Designing a minibinder against a bacterial cupin

How does a small protein grip a surface that mixes greasy rings, charged side chains and exposed backbone? Covering nonpolar surface releases water and favors association, but every polar group buried along the way needs a new partner. That is the problem posed by this site on a cupin domain-containing protein from Pseudomonadota.

The target sequence: MIIRQAQVPPHVNAKPGWGRVDTFRLSDAGALTQFGASLQVLSPGAKASIRHWHEHVDEFLFVVSGEVTVTENDGHHTLVPGDAACWPAGIANGHTVSNRSDAPCSYLIVGTRGLDQSGHYVADPDNPDATNGRADG

The starting binder, 66 residues long: SPKVYKLTPTFPGVNDYDDHYLANEAFKKLEAREAETGREATDEDFNEVMRELAEEFLAEEAAAAQ

In silico complex, binder last:
């Protein structure tokens, strides 16, 4: 089944302090069940998540356009089109994705699906409020 | 050293992005509870707060759809 991205309505999130994230759920449009695959578009300064990792979910990210900031335990990494990030299930590498540039960025995000979608969520008291309203991610 | 909390179970009808946003709100509630009680929050405390936040979120979604 061919999925035309332009014909998939995005799910739009624009929570205060998080910027705008548009999610095109391509795998759901194609009735896939064993993994999720979405195109995410981040407006300048947006973030897609807090730092987290999954017990039983492999995650894969592939940059399609613009500059994508990936934050891991060891710090911030700028990814460009063609770059990827891999997050194996059960590895405690707290990661998040943001747009620290002044232009939109986009990436494919893939996650395996199963009965246990447990996530580990990192409460980082030194960061979100420490930006003082600046869009660092 | 950041505190790490495990979420189990997930909540049907709450998408991944909203789980992350609600988790950030849960951290604020747990921080306030720790300040009031002097006791460190546990995964069980986090899951309780997350369940409460998810229930409120889903109730607001249902009301908005009517």
């Amino acid at each position: 089944m061919i999925i035309r991205q332009a014909q998939v309505p995005p799910h739009v999130n624009a929570k205060p302090g998080w910027g705008r994230v548009d999610t095109f759920r391509l795998s759901d449009a194609g009735a896939l069940t064993q993994f999720g695959a979405s195109l995410q578009v981040l407006s300048p300064g947006a973030k897609a998540s807090i730092r987290h990792w999954h017990e039983h979910v492999d995650e894969f990210l592939f940059v399609v356009s613009g500059e994508v900031t990936v934050t891991e335990n060891d710090g911030h990494h700028t990814l460009v089109p063609g770059d990827a990030a891999c997050w194996p299930a059960g590895i405690a590498n707290g990661h998040t994705v943001s747009n620290r540039s002044d232009a939109p960025c986009s990436y494919l995000i893939v996650g395996t699906r199963g009965l246990d979608q447990s996530g580990h969520y990192v409460a980082d008291p030194d960061n979100p409020d420490a930006t003082n309203g600046r869009a660092d991610g | 050293s950041p505190k790490v909390y495990k979420l189990t179970p997930t909540f049907p009808g709450v998408n991944d992005y909203d789980d992350h946003y609600l988790a950030n709100e849960a951290f604020k509630k747990l921080e306030a509870r720790e300040a009031e009680t002097g006791r460190e929050a546990t995964d069980e405390d986090f899951n309780e707060v997350m369940r409460e936040l998810a229930e409120e979120f889903l109730a607001e979604e249902a009301a908005a759809a009517q």

All structures and binding effects here are computed rather than measured, so they may be mistaken. The binder meets the target mainly through a short strand and the first of two helices. Each mutant is made from, and compared with, the parent sequence, meaning the best design so far. Substitutions are always in the binder.

1. Q: Binder Thr8, in a loop, grazes target Ser118. With proline in its place, which way does predicted binding move? A: Neither way, and the parent stays. Pro8 rests on target Tyr121, and binder Leu7 adds contact with target Gly119 and His120, apparently to little benefit.

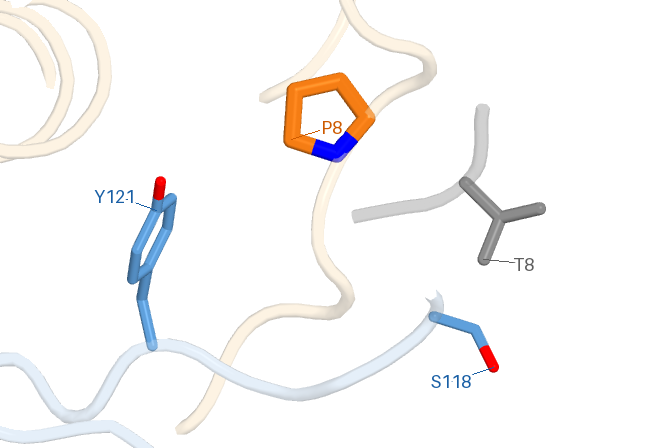
Proline in place of Thr8 near target Ser118 and Tyr121, with the old side chain gray, the new one orange and target residues blue. In every panel, a dashed line is a polar contact in that particular model; the text goes by what most predictions agree on, which may be fewer bonds.

2. Q: Lys3 makes a backbone hydrogen bond with target Ala123, and Phe46, in the second helix, leans on target Tyr121. Should arginine in place of Lys3 and tyrosine in place of Phe46 improve the binder? A: No, expect a decline, so both are dropped. Arg3 keeps the bond, but Tyr46 only brushes Tyr121, which binder Asp19 now hydrogen-bonds. The added hydroxyl may suit this spot poorly, though either substitution could be responsible.

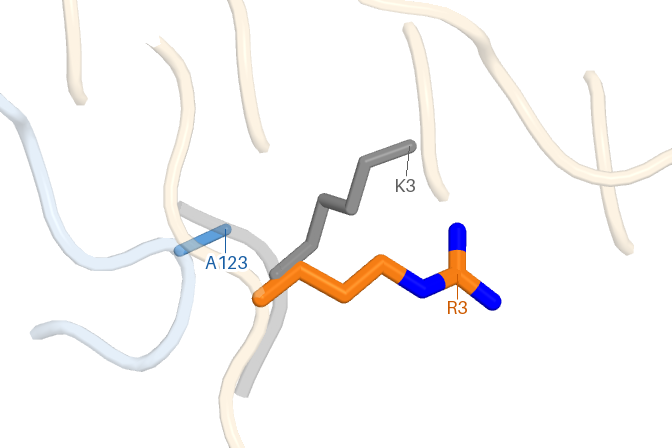
Arginine in place of Lys3, with target Ala123.

3. Q: Val4, in the strand, lies against target His120. Does isoleucine in its place compromise recognition? A: No, predicted recognition is unaffected, and valine stays. Ile4 touches target Trp53 instead, seemingly an even trade.

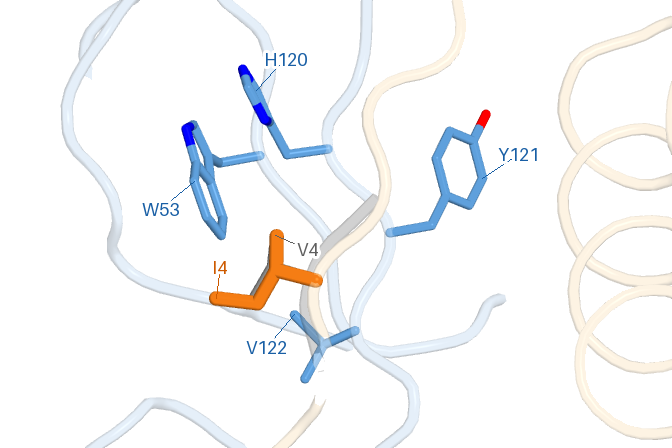
Isoleucine in place of Val4, with target Trp53 and His120.

4. Q: In the first helix, Tyr21 contacts target Lys15 and Trp18, while Phe27 contacts target Ile50 and Tyr121 through Ala123. Is a mutant with tryptophan in place of Tyr21 and isoleucine in place of Phe27 worth making for tighter binding? A: Yes, the prediction favors it, and it becomes the parent. Trp21 also reaches target Pro16, Ile27 retains only Ala123, and binder Tyr17 gains a hydrogen bond to the target's Lys15 backbone. The broader ring may cover this patch better, but the two effects cannot be separated.

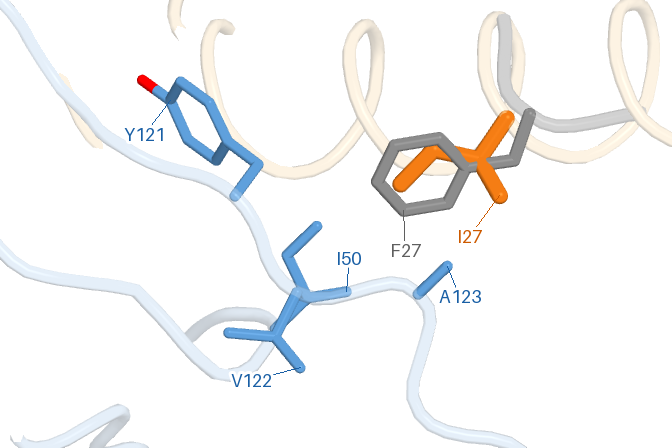
Isoleucine in place of Phe27, with target Ile50, Tyr121, Val122 and Ala123.

5. Q: Asp18, in the first helix, initially paired with target Lys15 but now only skims it, His11 and Asn13. Which is predicted to bind more tightly, the parent or a mutant with glutamine in place of Asp18? A: The mutant, which is carried forward. Gln18 merely brushes Asn13, while binder Asp19 gains a hydrogen bond to target Tyr121. A neutral amide may cost less at an interface than a poorly paired charge.

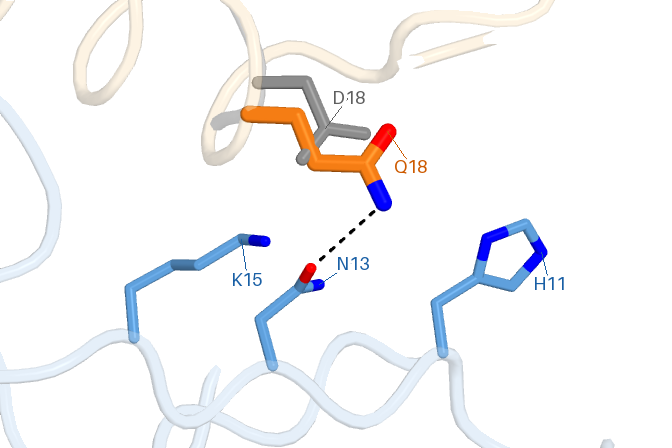
Glutamine in place of Asp18, with target His11, Asn13 and Lys15.

6. Q: Tyr5 pairs its backbone with target Tyr121. Tyr17, in the first helix, nestles among target Asn13, Lys15, Trp18, Val21 and Ala48, hydrogen-bonding to the Lys15 and Gly19 backbones. What affinity change is expected from glutamine in place of Tyr5 and phenylalanine in place of Tyr17? A: A large decrease, so the parent stands. Gln5 has no lasting target contact, and binder Val4 leaves target Trp53. Phe17 keeps most of the packing but, lacking a hydroxyl, makes neither hydrogen bond. Two anchors seem to weaken together, and their shares of the loss are unknown.

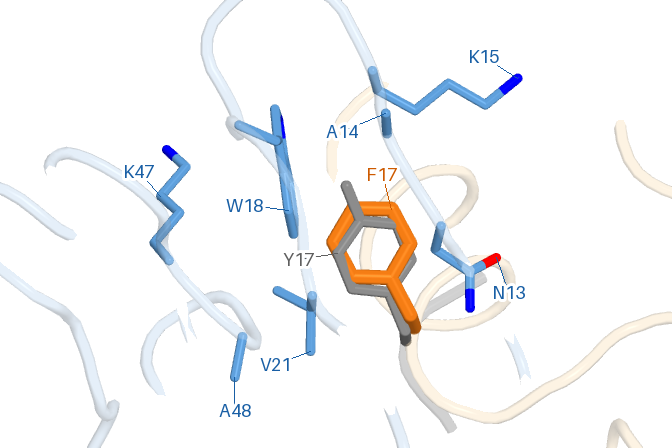
Phenylalanine in place of Tyr17, with target Asn13, Lys15, Trp18, Val21 and Ala48.

7. Q: Glu25 and Glu55, one in each helix, make no lasting target contact. With leucine in place of Glu25 and alanine in place of Glu55, which way does predicted binding move? A: Upward, and both are kept. Leu25 meets target Ala130 and binder Asn24 bonds to the target's Pro128 backbone, although the binder's Val4 loses Trp53 and its Asp19 loses the Tyr121 bond. Ala55 stays clear of the target. New nonpolar contact, reduced negative charge or both could explain the gain.

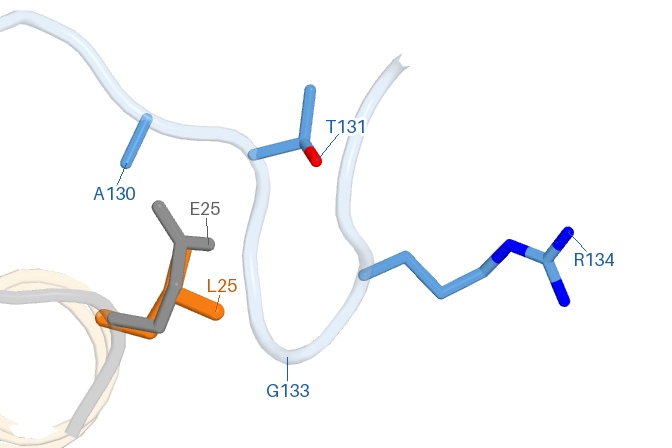
Leucine in place of Glu25, with target Ala130 and Arg134.

8. Q: Val4 sits against target His120. Should threonine in its place improve the binder? A: No, expect no meaningful change, so valine remains. Thr4 keeps that contact, probably because its branched shape resembles valine's.

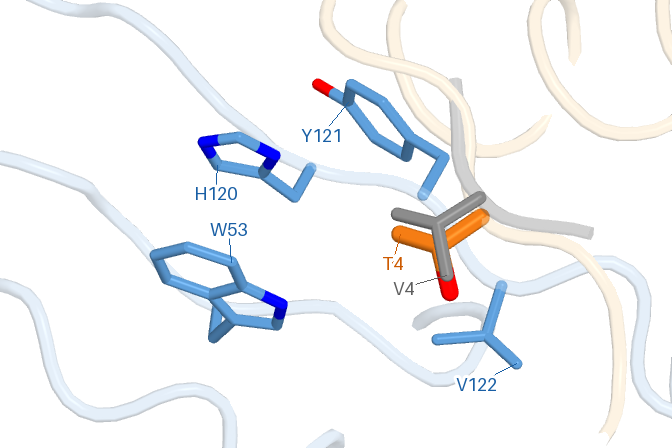
Threonine in place of Val4, with target Trp53 and His120.

9. Q: Asn15, in a loop, grazes target His11, Asn13 and Arg25. Tyr17 contacts target Asn13, Lys15, Trp18 and Val21 and bonds to the Lys15 backbone. Do valine in place of Asn15 and proline in place of Tyr17 compromise recognition? A: Yes, predicted recognition suffers, and neither is kept. Val15 loses touch, and Pro17 only skims target His11, Asn13 and Thr23. New contacts elsewhere, including a salt bridge from binder Glu56 to target Arg134, do not compensate. Losing the aromatic ring is the likeliest cause, though it is not tested alone.

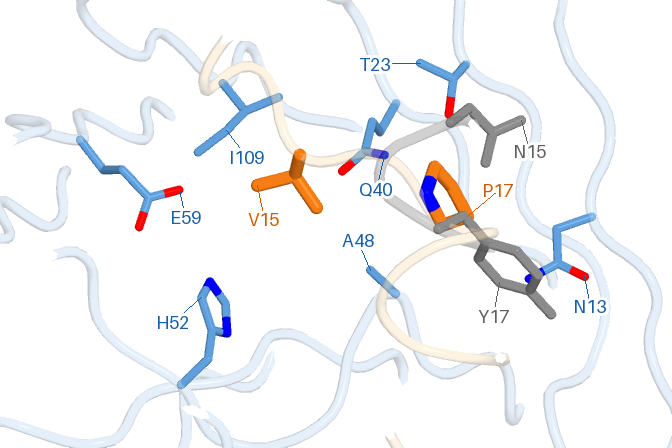
Proline in place of Tyr17 and valine in place of Asn15, with target residues including Asn13 and Thr23.

10. Q: Lys3 pairs with the target's Ala123 backbone. Asn24, in the first helix, touches target Trp18 and Ile50 and bonds to the Pro128 backbone. Is a mutant with arginine in place of Lys3 and isoleucine in place of Asn24 worth making? A: No, it is predicted to bind far worse and is discarded. Arg3 keeps its bond. Ile24 adds target Ala130 but loses the Pro128 bond, and binder Tyr17 loses its bond to target Lys15. Position 24 may need a polar group, although Arg3, shared with mutant 2, could contribute.

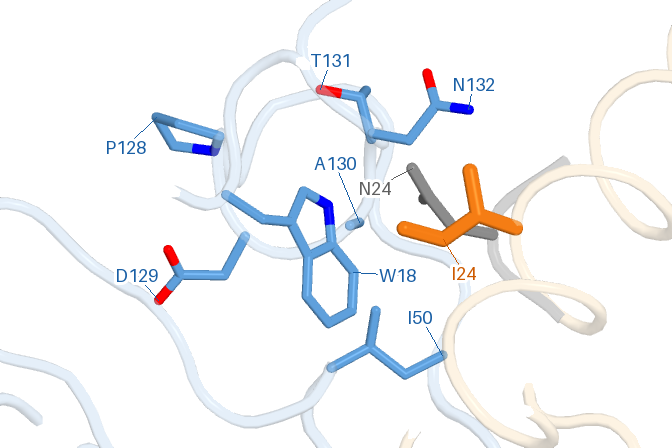
Isoleucine in place of Asn24, with target Trp18, Ile50, Pro128 and Ala130.

11. Q: Ala23, in the first helix, rests on target Tyr121. Which is predicted to bind more tightly, the parent or a mutant with glutamate in place of Ala23? A: The parent, which stays. Glu23 still touches Tyr121, but binder Tyr17 loses hold of target Asn13 and Lys15, despite added contacts from binder Val4 and Asp16. A larger, charged side chain against the ring probably unsettles the helix.

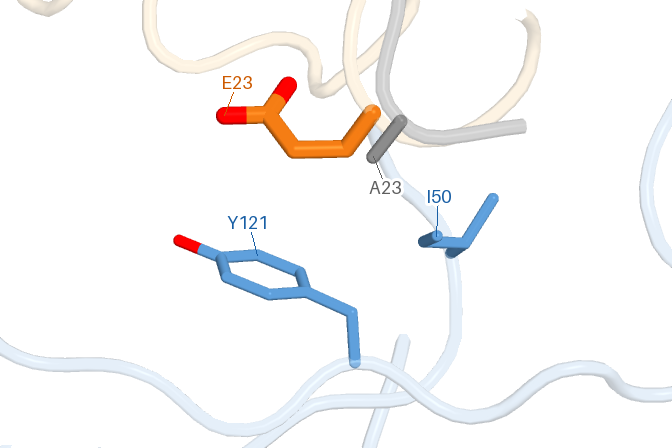
Glutamate in place of Ala23, with target Ile50 and Tyr121.

12. Q: Lys6, in the strand, lies along target His120. What affinity change is expected from arginine in its place? A: None to speak of, so lysine stays. Arg6 keeps His120 and adds a salt bridge to target Asp116 and a hydrogen bond to Ser118. These may do little more than replace interactions with water.

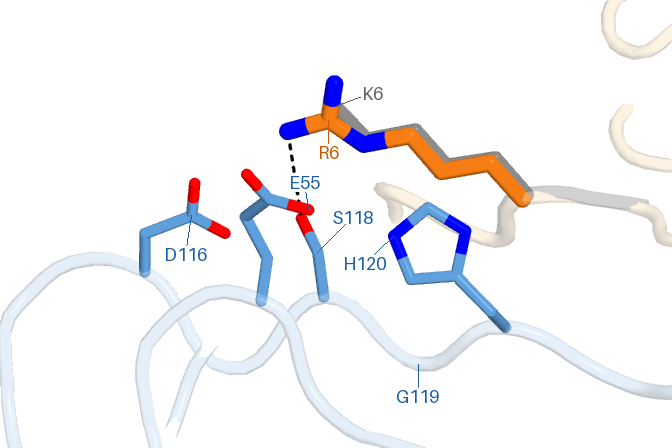
Arginine in place of Lys6, with target Asp116, Ser118 and His120.

13. Q: Asp19, in the first helix, now only brushes target Tyr121. With leucine in its place, which way does predicted binding move? A: Upward, giving a new parent. Leu19 touches Tyr121 just as lightly, so direct contact does not explain the gain. Binder His20 bonds to the target's Ile50 backbone, and binder Val4 regains target Trp53. Leucine may steady the helix or remove an unhelpful charge.

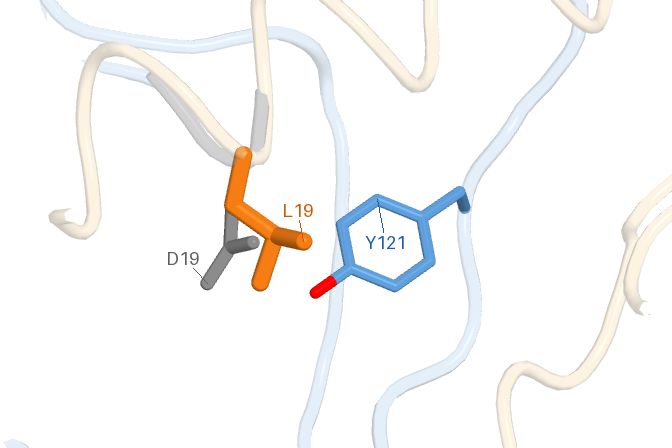
Leucine in place of Asp19, with target Tyr121.

14. Q: Glu60, in the second helix, forms a salt bridge with target Arg134. Should aspartate in its place improve the binder? A: No, expect no real change, and glutamate remains. Asp60 keeps the bridge and packs against Arg134, whose flexible side chain can presumably accommodate the shorter acid.

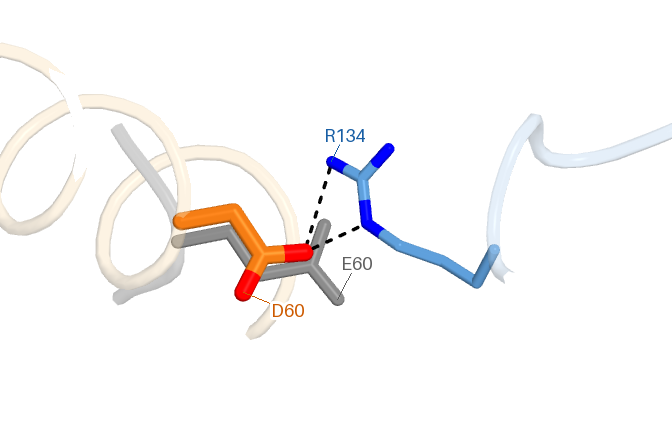
Aspartate in place of Glu60, with target Arg134.

15. Q: In the first helix, Leu25 now skims target Ala130, Asn132 and Arg134, and Lys28 rests on Ala130. Do isoleucine in place of Leu25 and arginine in place of Lys28 compromise recognition? A: No, predicted recognition is unaffected, and the parent stands. Ile25 remains in light contact, while Arg28 adds bonds to the target's Asn127 and Pro128 backbones. Bonds to a possibly mobile loop may be worth little.

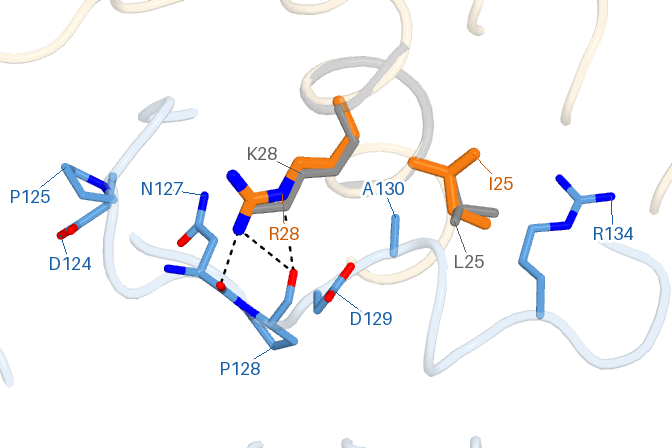
Arginine in place of Lys28 and isoleucine in place of Leu25, with target Asn127, Pro128, Ala130 and Arg134.

16. Q: Tyr5 pairs with the target's Tyr121 backbone, and Glu60 with target Arg134. Is a mutant with arginine in place of Tyr5 and aspartate in place of Glu60 worth making? A: Probably not; predicted binding looks unchanged, so neither is adopted. Both interactions survive, and binder Gln18 gains a bond to target Asn13. Position 5 evidently can do without a ring, provided the backbone pairing holds.

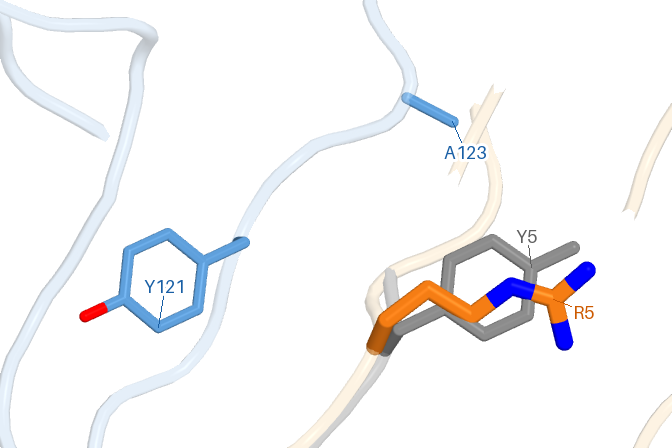
Arginine in place of Tyr5, with target Tyr121 and Ala123.

17. Q: Lys3 pairs with the target's Ala123 backbone, and Val4 contacts target Trp53 and His120. Which is predicted to bind more tightly, the parent or a mutant with serine in place of Lys3 and phenylalanine in place of Val4? A: The parent, which is retained. Phe4 reaches many more target residues, including Arg51, Tyr121 and Val122, but the binder shifts. Ser3 loses the backbone bond, and binder Asn24 trades target Pro128 for Asp124. The bulky ring may pry the strand out of position, though serine could share the blame.

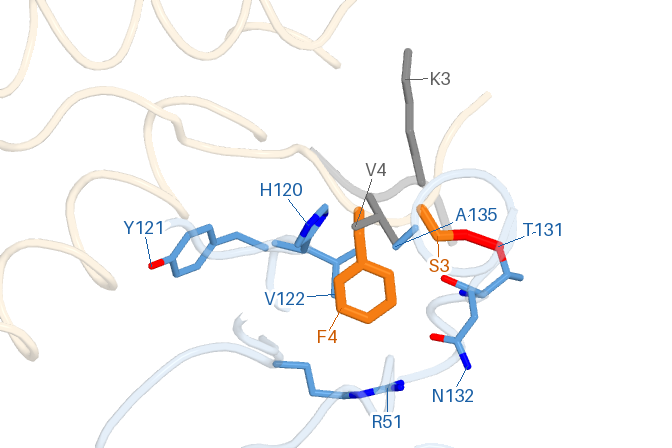
Phenylalanine in place of Val4 and serine in place of Lys3, with target Arg51, His120, Tyr121 and Val122.

18. Q: Glu31, in the first helix, grazes target Ala123, and Glu60 pairs with target Arg134. What affinity change is expected from lysine in place of Glu31 and tryptophan in place of Glu60? A: Essentially none, so the parent stays. Lys31 makes no lasting contact, and Trp60 lies against Arg134. A ring against arginine may replace the salt bridge, or the bridge may matter little.

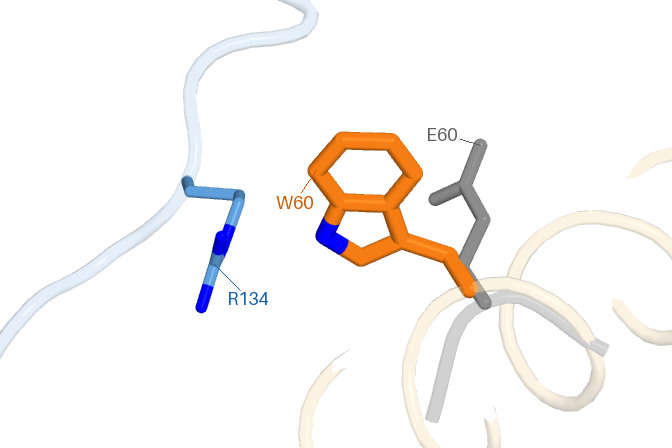
Tryptophan in place of Glu60, with target Arg134.

19. Q: Leu25 lightly touches target Ala130, Asn132 and Arg134. With phenylalanine in its place, which way does predicted binding move? A: Neither way, and leucine stays. Phe25 sits more fully on Ala130 and Arg134, but this edge of the site seems indifferent to which nonpolar side chain it meets.

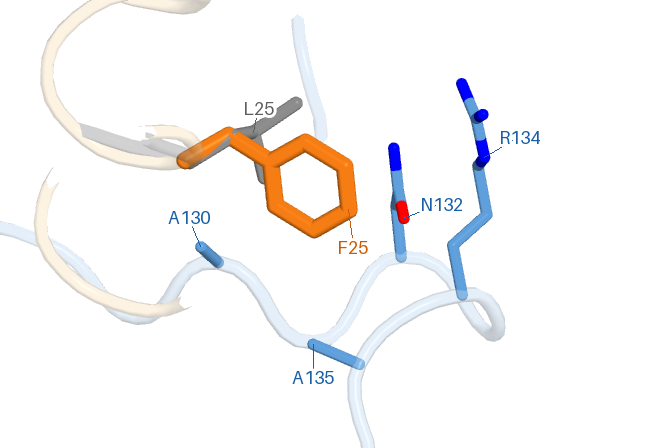
Phenylalanine in place of Leu25, with target Ala130, Asn132 and Arg134.

The best design overall is mutant 13, which carries Gln18, Leu19, Trp21, Leu25, Ile27 and Ala55. It is predicted to bind far better than the starting binder, and its interface is modelled with confidence.

The final sequence: SPKVYKLTPTFPGVNDYQLHWLANLAIKKLEAREAETGREATDEDFNEVMRELAAEFLAEEAAAAQ

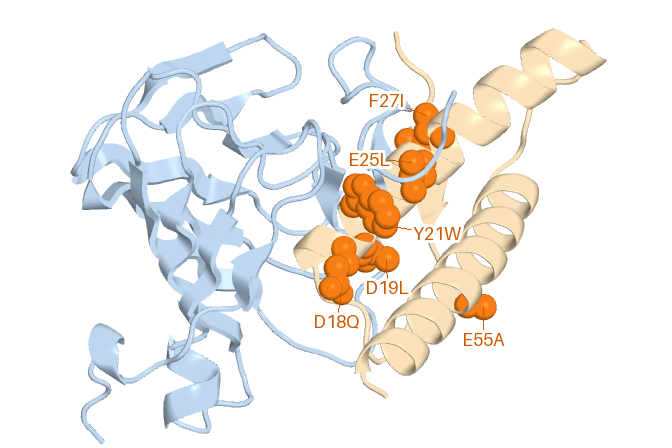
The final complex, with the target pale blue, the binder pale orange and side chains that differ from the start as orange spheres.

What, then, does this target want? The predictions favor a strand whose backbone pairs, at binder positions 3, 5 and 7, with target Ala123, Tyr121 and Gly119, with a modest branched side chain at position 4. In the first helix, they favor Tyr17, offering both ring and hydroxyl near target Lys15 and Trp18, with Trp21 alongside. Small Ala23 suits target Tyr121, and polar Asn24 bonds to the target's Pro128 backbone. Binder His20 and Phe46 also contact Tyr121, although the first is never varied and the second never alone.

The predictions also favor neutral residues over loosely paired acids at binder positions 18 and 19, and possibly a nonpolar one at 25. Binder Glu56 and Glu60 pair with target Arg134, but position 60 is tolerant, and extra polar bonds from positions 6 and 28 bring no evident gain. The mutants to avoid are those that put an acid at 23, break the strand pairing, or strip the hydrogen bonds from 17 or 24, even when they add contacts elsewhere.